# Changing a nanobody against a Paracoccus lysozyme inhibitor domain protein

The target is a C-type lysozyme inhibitor domain-containing protein from Paracoccus.

Target sequence: MTRHAAPILPLLLALAAPALAQPMLSLPLAPDATMTSVTHDCDDGRQVAATYVTSGDDALALVTLEDGPRIFVNVIAASGARYVSGALEWWTKGDQVTFIDAMSDADPVTCTARP

Starting nanobody, numbered sequentially rather than by an antibody scheme: DVQLVESGGGLVQPGGSLRLSCAASGDIRGILIMGWYRQAPGKQRELVATINSKGITDYADSVKGRFTISRDNAKNTVYLQMNSLRPEDTAVYYCNAYVLTSSGLYLFYWGQGTLVTVSS

Backbone model:
Amino acid sequence: MTRHAAPILPLLLALAAPALAQPMLSLPLAPDATMTSVTHDCDDGRQVAATYVTSGDDALALVTLEDGPRIFVNVIAASGARYVSGALEWWTKGDQVTFIDAMSDADPVTCTARP
Amino acid sequence: DVQLVESGGGLVQPGGSLRLSCAASGDIRGILIMGWYRQAPGKQRELVATINSKGITDYADSVKGRFTISRDNAKNTVYLQMNSLRPEDTAVYYCNAYVLTSSGLYLFYWGQGTLVTVSS
């Protein structure tokens, strides 16, 4: 009496990890709101994209840094538009931006907006 | 918490000079921006001058060439040297600072103000 052993093929169940939902923020903007995206060429060799949002009396700059996007909030200035995000300043005057990291010993970086 | 205390206000003749001081104390990990604002009776508060941690200054056009902002980081103190004073410089002058506290938050603080009167 010969027993036939059927080959058992192991089924590999690929367990798909659940995709983590990235938190999103929806902001109600005023009817006169604007959103303008600009690429900047910086003296340290970086290219930095910034999106400038205005809505009534509010203004933001969404600046893409090497470690990801940062939200900058407009603050009062005597000249140009000054934005802050923690220890960082993004200060626009015409086509030029001065980028400052107050927690770093590095000198301020000058960036120029592309037309 | 953080407190800002202004000093150096007073009565001065037109063409005279005053030096304002503002000392910050309390829960300070760093001060990124310090500045001076002023408010004349019946008017909105206006920016006079700011100075950041890198020494970059910003002046209102009405005070350029007459006023000088400076800071002493070791003392957490900002100064406003006011020269060639005019009657229109009469106001309460307020110190303002953007401060990192031990909470890890960056917060704006105001002083209580110091009165400057320029009158003949």

All structures and binding effects here come from computed models of the complex, not from measurements.

1. What happens when the binder's CDR1 changes from I to W at position 33? The isoleucine rests against target R82 and E89. Predicted affinity stays about the same, so the starting design remains the template, the best design so far and the base for the next change. Tryptophan keeps both contacts and also reaches target V75 and V84, so touching more surface is not necessarily a gain.

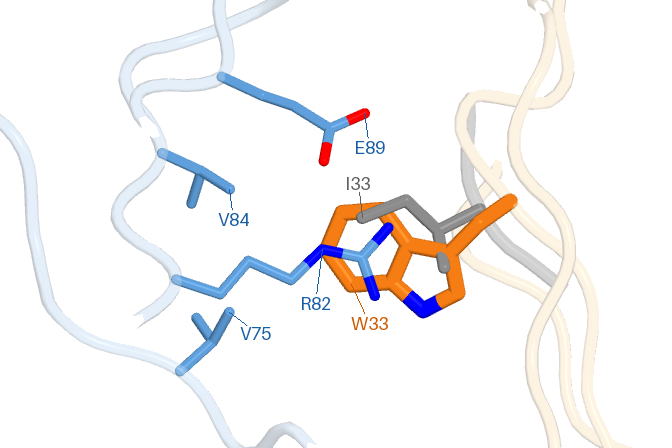
I to W at position 33 beside target V75, R82, V84 and E89, with the old side chain gray, the new one orange and target residues blue. Each close-up shows one of several predicted models, with close polar atoms joined by dashes; the discussion ignores those that don't recur across predictions.

2. What does L to K at position 100, in CDR3, do? The leucine lies against target M103. The change is computed to be strongly unfavorable and is dropped. The binder can no longer be placed reliably, perhaps because a charged side chain suits this nonpolar contact poorly.

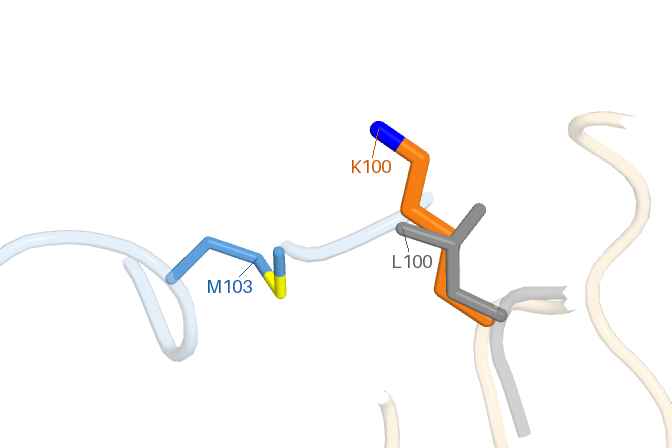
L to K at position 100, with target M103.

3. How does L to V at position 100 fare at that same contact with target M103? Predicted affinity increases, and this design becomes the template. Valine still touches the methionine. A smaller nonpolar group may fit more comfortably in this version of the binder, though the contacts do not explain the gain.

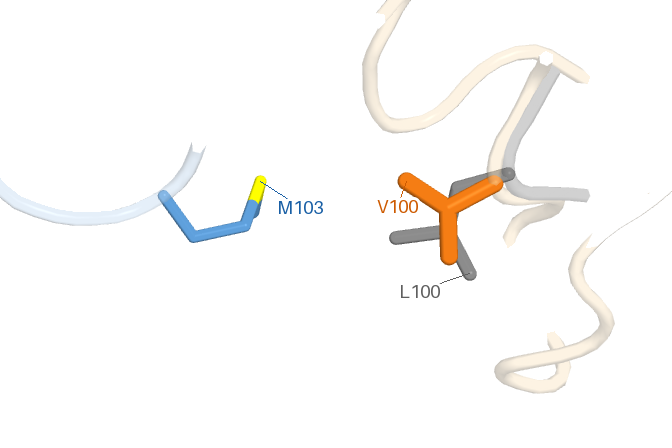
L to V at position 100, with target M103.

4. What follows from Y to H at position 106? This CDR3 tyrosine covers G86 and A87 in a target loop. The modelled interaction gets much weaker, and the template stands. Histidine lies against G86 alone; elsewhere, binder I56 loses target I100 and P108, while binder S53 meets target A102. The smaller, more polar ring probably covers the loop less well.

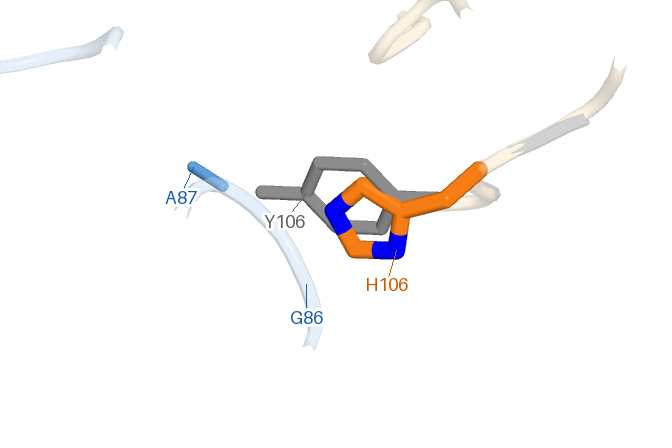
Y to H at position 106, with target G86 and A87.

5. Does L to D at position 105 matter? This CDR3 leucine has no lasting contact with the target. The change is predicted to strengthen binding and joins V100 in the template. Aspartate makes no consistent contact either, and binder L32 loses target A87, so the contacts offer no explanation. An exposed position may simply suit a charged residue.

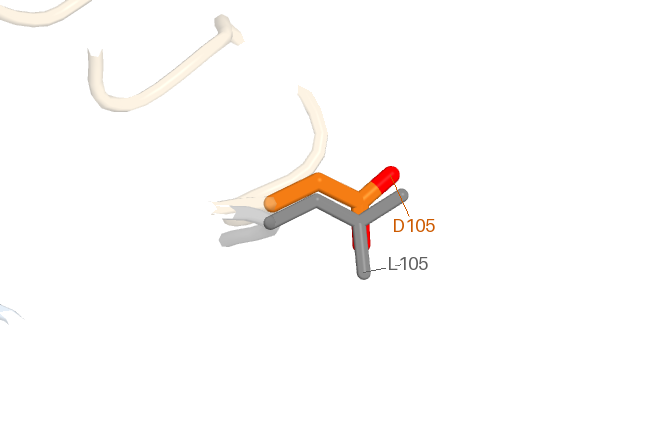
L to D at position 105, with no target residue near enough to draw.

6. What comes of combining S to T at position 53, S to R at position 102 and D to L at position 105? Binder S53, in CDR2, hydrogen-bonds to the backbone of target A102, while the two CDR3 residues have no regular partner. Predicted affinity is essentially unchanged, and the template is kept. Threonine preserves the bond and adds packing against A102, binder L32 regains target A87, and positions 102 and 105 stay unengaged. Opposing effects could be cancelling.

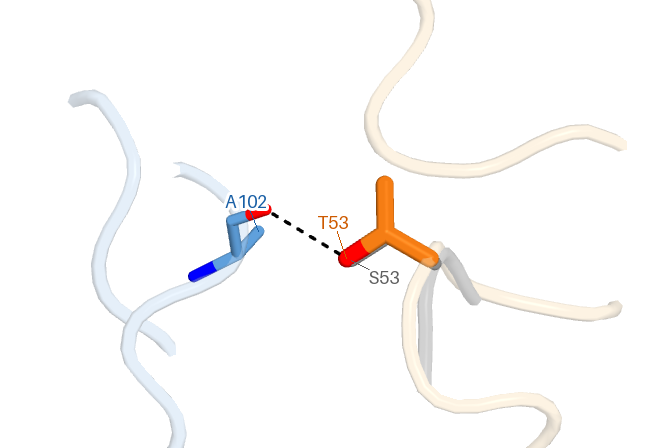
S to T at position 53, with target A102.

7. How does Y to H at position 106 behave with D105 in the template? The tyrosine again covers target G86 and A87. The design is far less likely to bind, by the model, and is set aside. Histidine touches G86 and hydrogen-bonds to the A87 backbone, but binder L32 and V100 both lose target M103, and binder S53 loses its backbone bond. Tyrosine may help seat the neighboring loops.

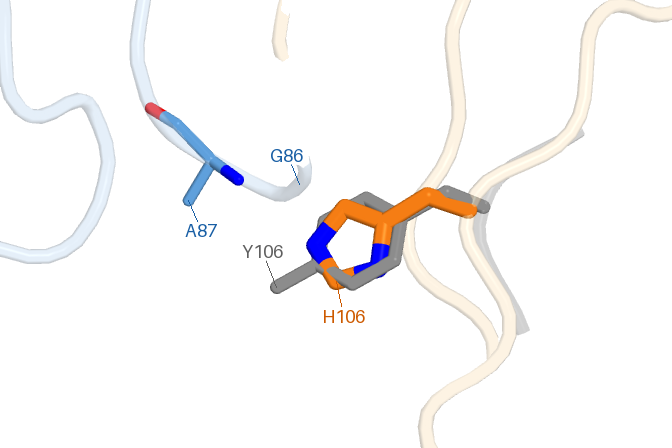
Y to H at position 106, shown beside target G86 and A87.

8. What about S to T at position 53, I to M at position 56 and V to L at position 100? In CDR2, S53 bonds to the target's A102 backbone and I56 touches target I100; binder V100 meets target M103. The combination is computed to be favorable and becomes the template, retaining D105. Methionine spans W91, T98 and I100 on the target's strands, the other two positions keep their partners, and binder L32 regains target A87. Methionine's flexible reach is a plausible cause, but no change is isolated here.

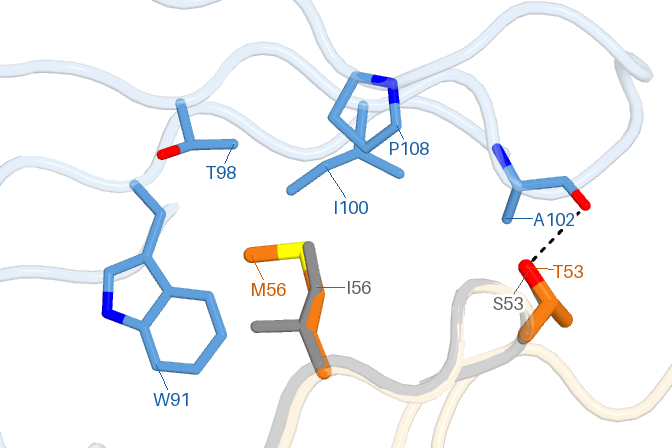
I to M at position 56 and S to T at position 53, with target W91, T98, I100, A102 and P108.

9. What is the effect of D to V at position 58, Y to L at position 98 and Y to Q at position 106? Binder D58, in CDR2, hydrogen-bonds to target A78 and S79 and leans on W91. In CDR3, Y98 touches target V84 and bonds to the G86 backbone, while Y106 covers target G86 and A87. Predicted affinity decreases sharply, so the template holds. No dependable arrangement of the complex emerges, possibly because several anchors vanish together.

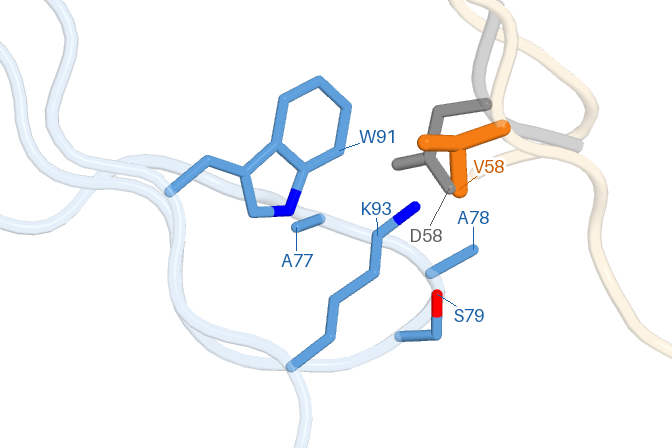
D to V at position 58, with target A77, A78, S79, W91 and K93.

10. How do D to Y at position 58, L to F at position 100 and Y to S at position 106 act together? The old residues hold, respectively, target A78, S79 and W91; M103; and G86 and A87. The set is predicted to weaken binding greatly and is discarded. The model finds no convincing placement. Added bulk at two sites and lost coverage at the third could each contribute.

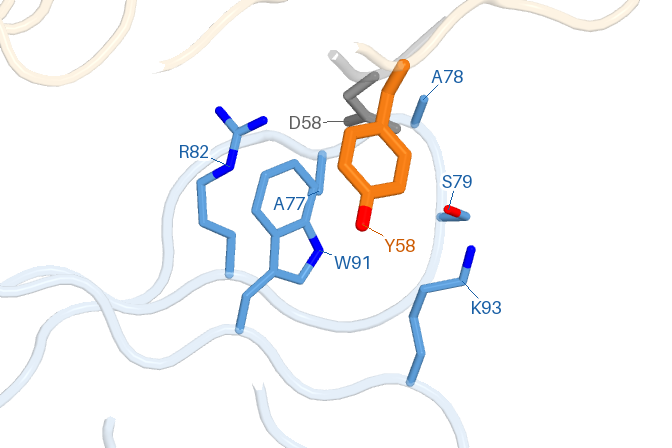
D to Y at position 58, with target A77, A78, S79, R82, W91 and K93.

11. What results from L to N at position 32, T to S at position 57 and Y to R at position 98? Binder L32, in CDR1, touches target A87, A102 and M103; T57 grazes target W91; and Y98 engages target V84 and G86. The modelled interaction gets far weaker, leaving the template in place. The binder docks differently, with N32 bonding to the backbone of target G56, R98 to that of target A77, and S57 unengaged. Polar replacements at two largely nonpolar contacts probably undermine the original fit.

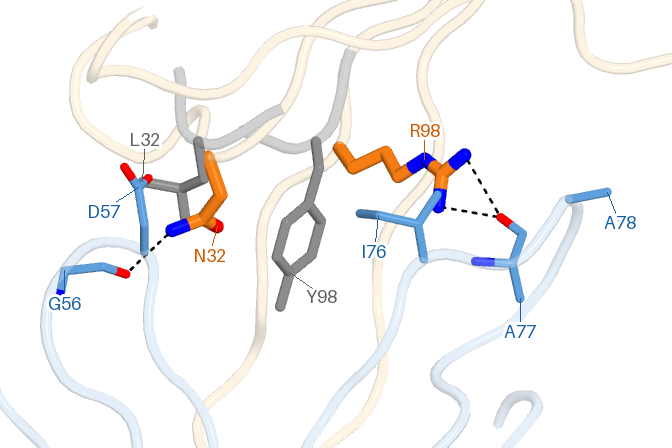
L to N at position 32 and Y to R at position 98, with the old binder overlaid on the new pose near target G56, D57, I76, A77 and A78.

12. Where do I to W at position 33, T to V at position 53 and M to I at position 56 lead? Binder I33 meets target R82 and E89, T53 bonds to the target's A102 backbone, and M56 spans target W91, T98 and I100. The trio is computed to be highly unfavorable and is not kept. Tryptophan again adds target V75 and V84, but binder F108 and Y98 lose those respective partners, suggesting crowding. Valine lacks the hydroxyl for the backbone bond, and isoleucine reaches only target I100.

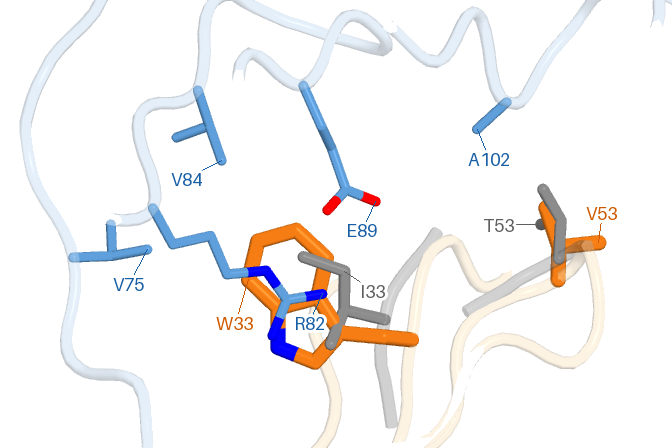
I to W at position 33 and T to V at position 53, with target V75, R82, V84, E89 and A102.

13. What if CDR2 takes N to R at position 52, T to I at position 53 and D to M at position 58? The old residues hydrogen-bond to target E89, A102 and the A78–S79 loop, respectively. Predicted affinity decreases steeply, and the template stays. Arginine forms a salt bridge with E89 but sits near the target's positive R82. Isoleucine only brushes target A102 and M103, and methionine retains just W91. Repulsion and lost hydrogen bonds may outweigh the new bridge.

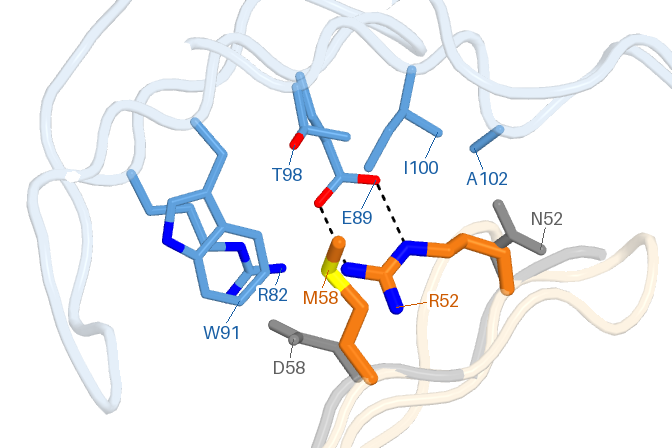
D to M at position 58 and N to R at position 52, with the old binder overlaid on the new pose near target R82, E89, W91, T98, I100 and A102.

14. How does the binder respond to L to P at position 32, L to H at position 100 and Y to N at position 106? Together, the old residues cover target G86, A87, A102 and M103. The design is less likely to bind, by the model, and is passed over. Proline keeps only target A102, histidine still meets M103, and asparagine keeps only G86. Reduced nonpolar coverage is a likely shared cause.

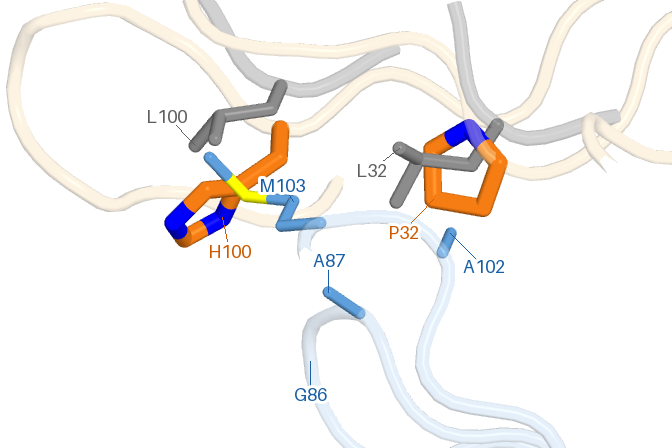
L to P at position 32 and L to H at position 100, with target G86, A87, A102 and M103.

15. What does Y to L at position 106 do alone? The tyrosine sits over target G86 and A87. The change is predicted to weaken binding, so tyrosine stays. Leucine reaches only G86, and binder L32 loses target M103. Nonpolar character apparently cannot replace the ring's length and flat shape.

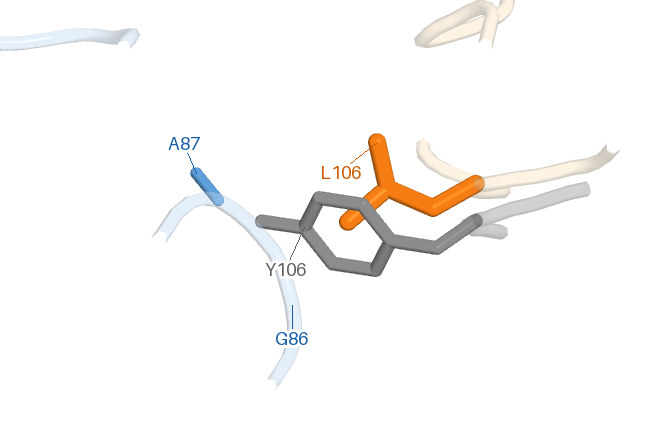
Y to L at position 106, with target G86 and A87.

16. How does L to F at position 32 compare? The leucine contacts target A87, A102 and M103. The modelled interaction is about as strong as before, and the template is unchanged. Phenylalanine keeps all three partners, although binder T53 loses its backbone bond. This site seems to tolerate a larger nonpolar group without rewarding it.

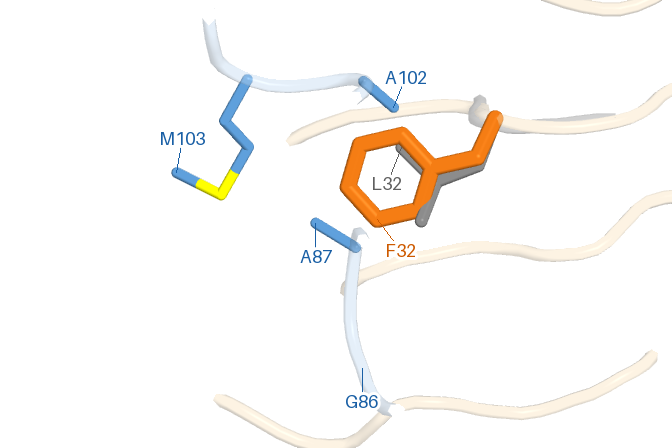
L to F at position 32, with target G86, A87, A102 and M103.

17. What happens with D to F at position 58? The aspartate bonds to the backbone of target A78 and S79 and to the S79 side chain, and also touches W91. Predicted affinity decreases greatly, and aspartate is retained. Phenylalanine keeps only W91, which binder M56 now loses. The likely cost is the hydrogen bonding that a phenyl ring cannot supply.

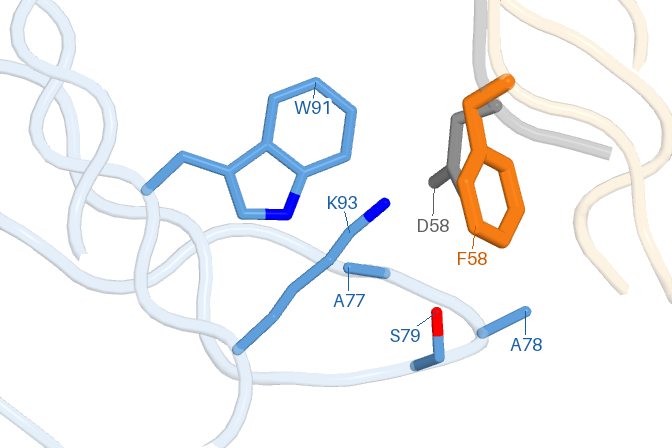
D to F at position 58, with target A77, A78, S79, W91 and K93.

18. What does Y to W at position 98 bring? The tyrosine rests on target V84 and bonds to the G86 backbone. The change is computed to be very unfavorable and is left out. Tryptophan trades both for target V75, while binder L32 and Y106 lose target A87. The bulkier ring, lacking tyrosine's hydroxyl, appears to rearrange its neighbors.

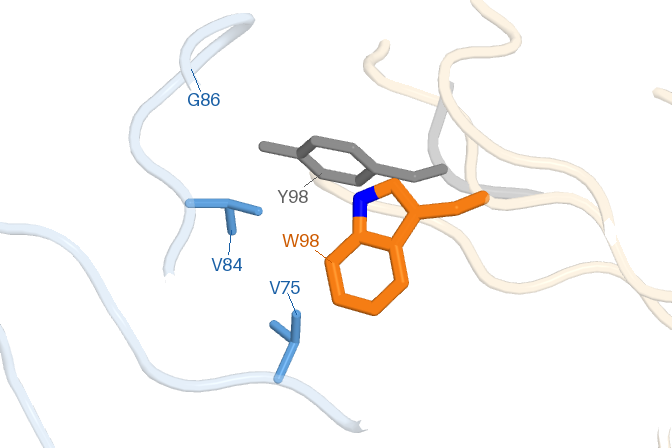
Y to W at position 98, with target V75, V84 and G86.

19. How does D to Y at position 58 fare by itself? The aspartate grips target A78 and S79 beside W91. The design is much less likely to bind, by the model, and the template stands. Like phenylalanine and methionine, tyrosine contacts only W91. Its hydroxyl apparently cannot stand in for a compact carboxylate.

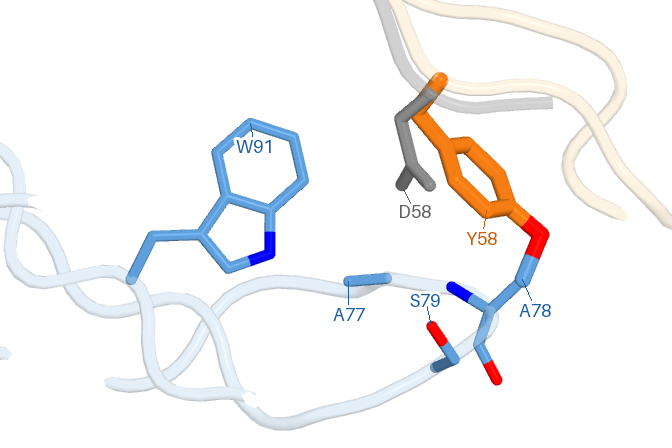
D to Y at position 58, with target A77, A78, S79 and W91.

The best overall is design 8, with a confidently modelled interface and a predicted affinity far above the start. It carries S to T at position 53, I to M at position 56 and L to D at position 105, with position 100 back to leucine.

Final sequence: DVQLVESGGGLVQPGGSLRLSCAASGDIRGILIMGWYRQAPGKQRELVATINTKGMTDYADSVKGRFTISRDNAKNTVYLQMNSLRPEDTAVYYCNAYVLTSSGDYLFYWGQGTLVTVSS

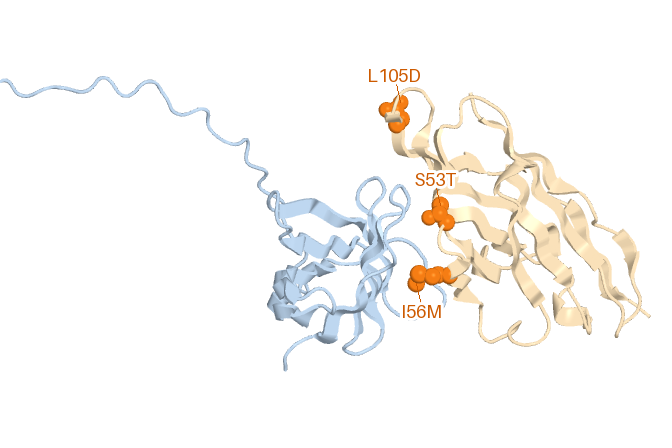
The whole final complex, with the target pale blue, the binder pale orange and side chains that differ from the start as orange spheres.

Against this target, the predictions favor a binder anchored by aspartate at 58, bonding to the target's A78–S79 loop, and tyrosines at 98 and 106, covering target V84, G86 and A87. Around these they favor nonpolar side chains: leucine or valine at 100, and leucine or phenylalanine at 32. Methionine at 56, a small hydroxyl residue at 53 and asparagine at 52 also appear suitable, though they are varied only in combinations. Aspartate at 105 is favored without a direct contact. Binder L47, T50, K54 and F108 also meet the target, but their importance is untested.

The predictions argue against aromatic rings at 58, tryptophan at 98, lysine at 100 and smaller replacements at 106. Overall, they favor preserving hydrogen bonds to the target's loop backbones and surrounding them with nonpolar side chains that leave neighboring contacts intact.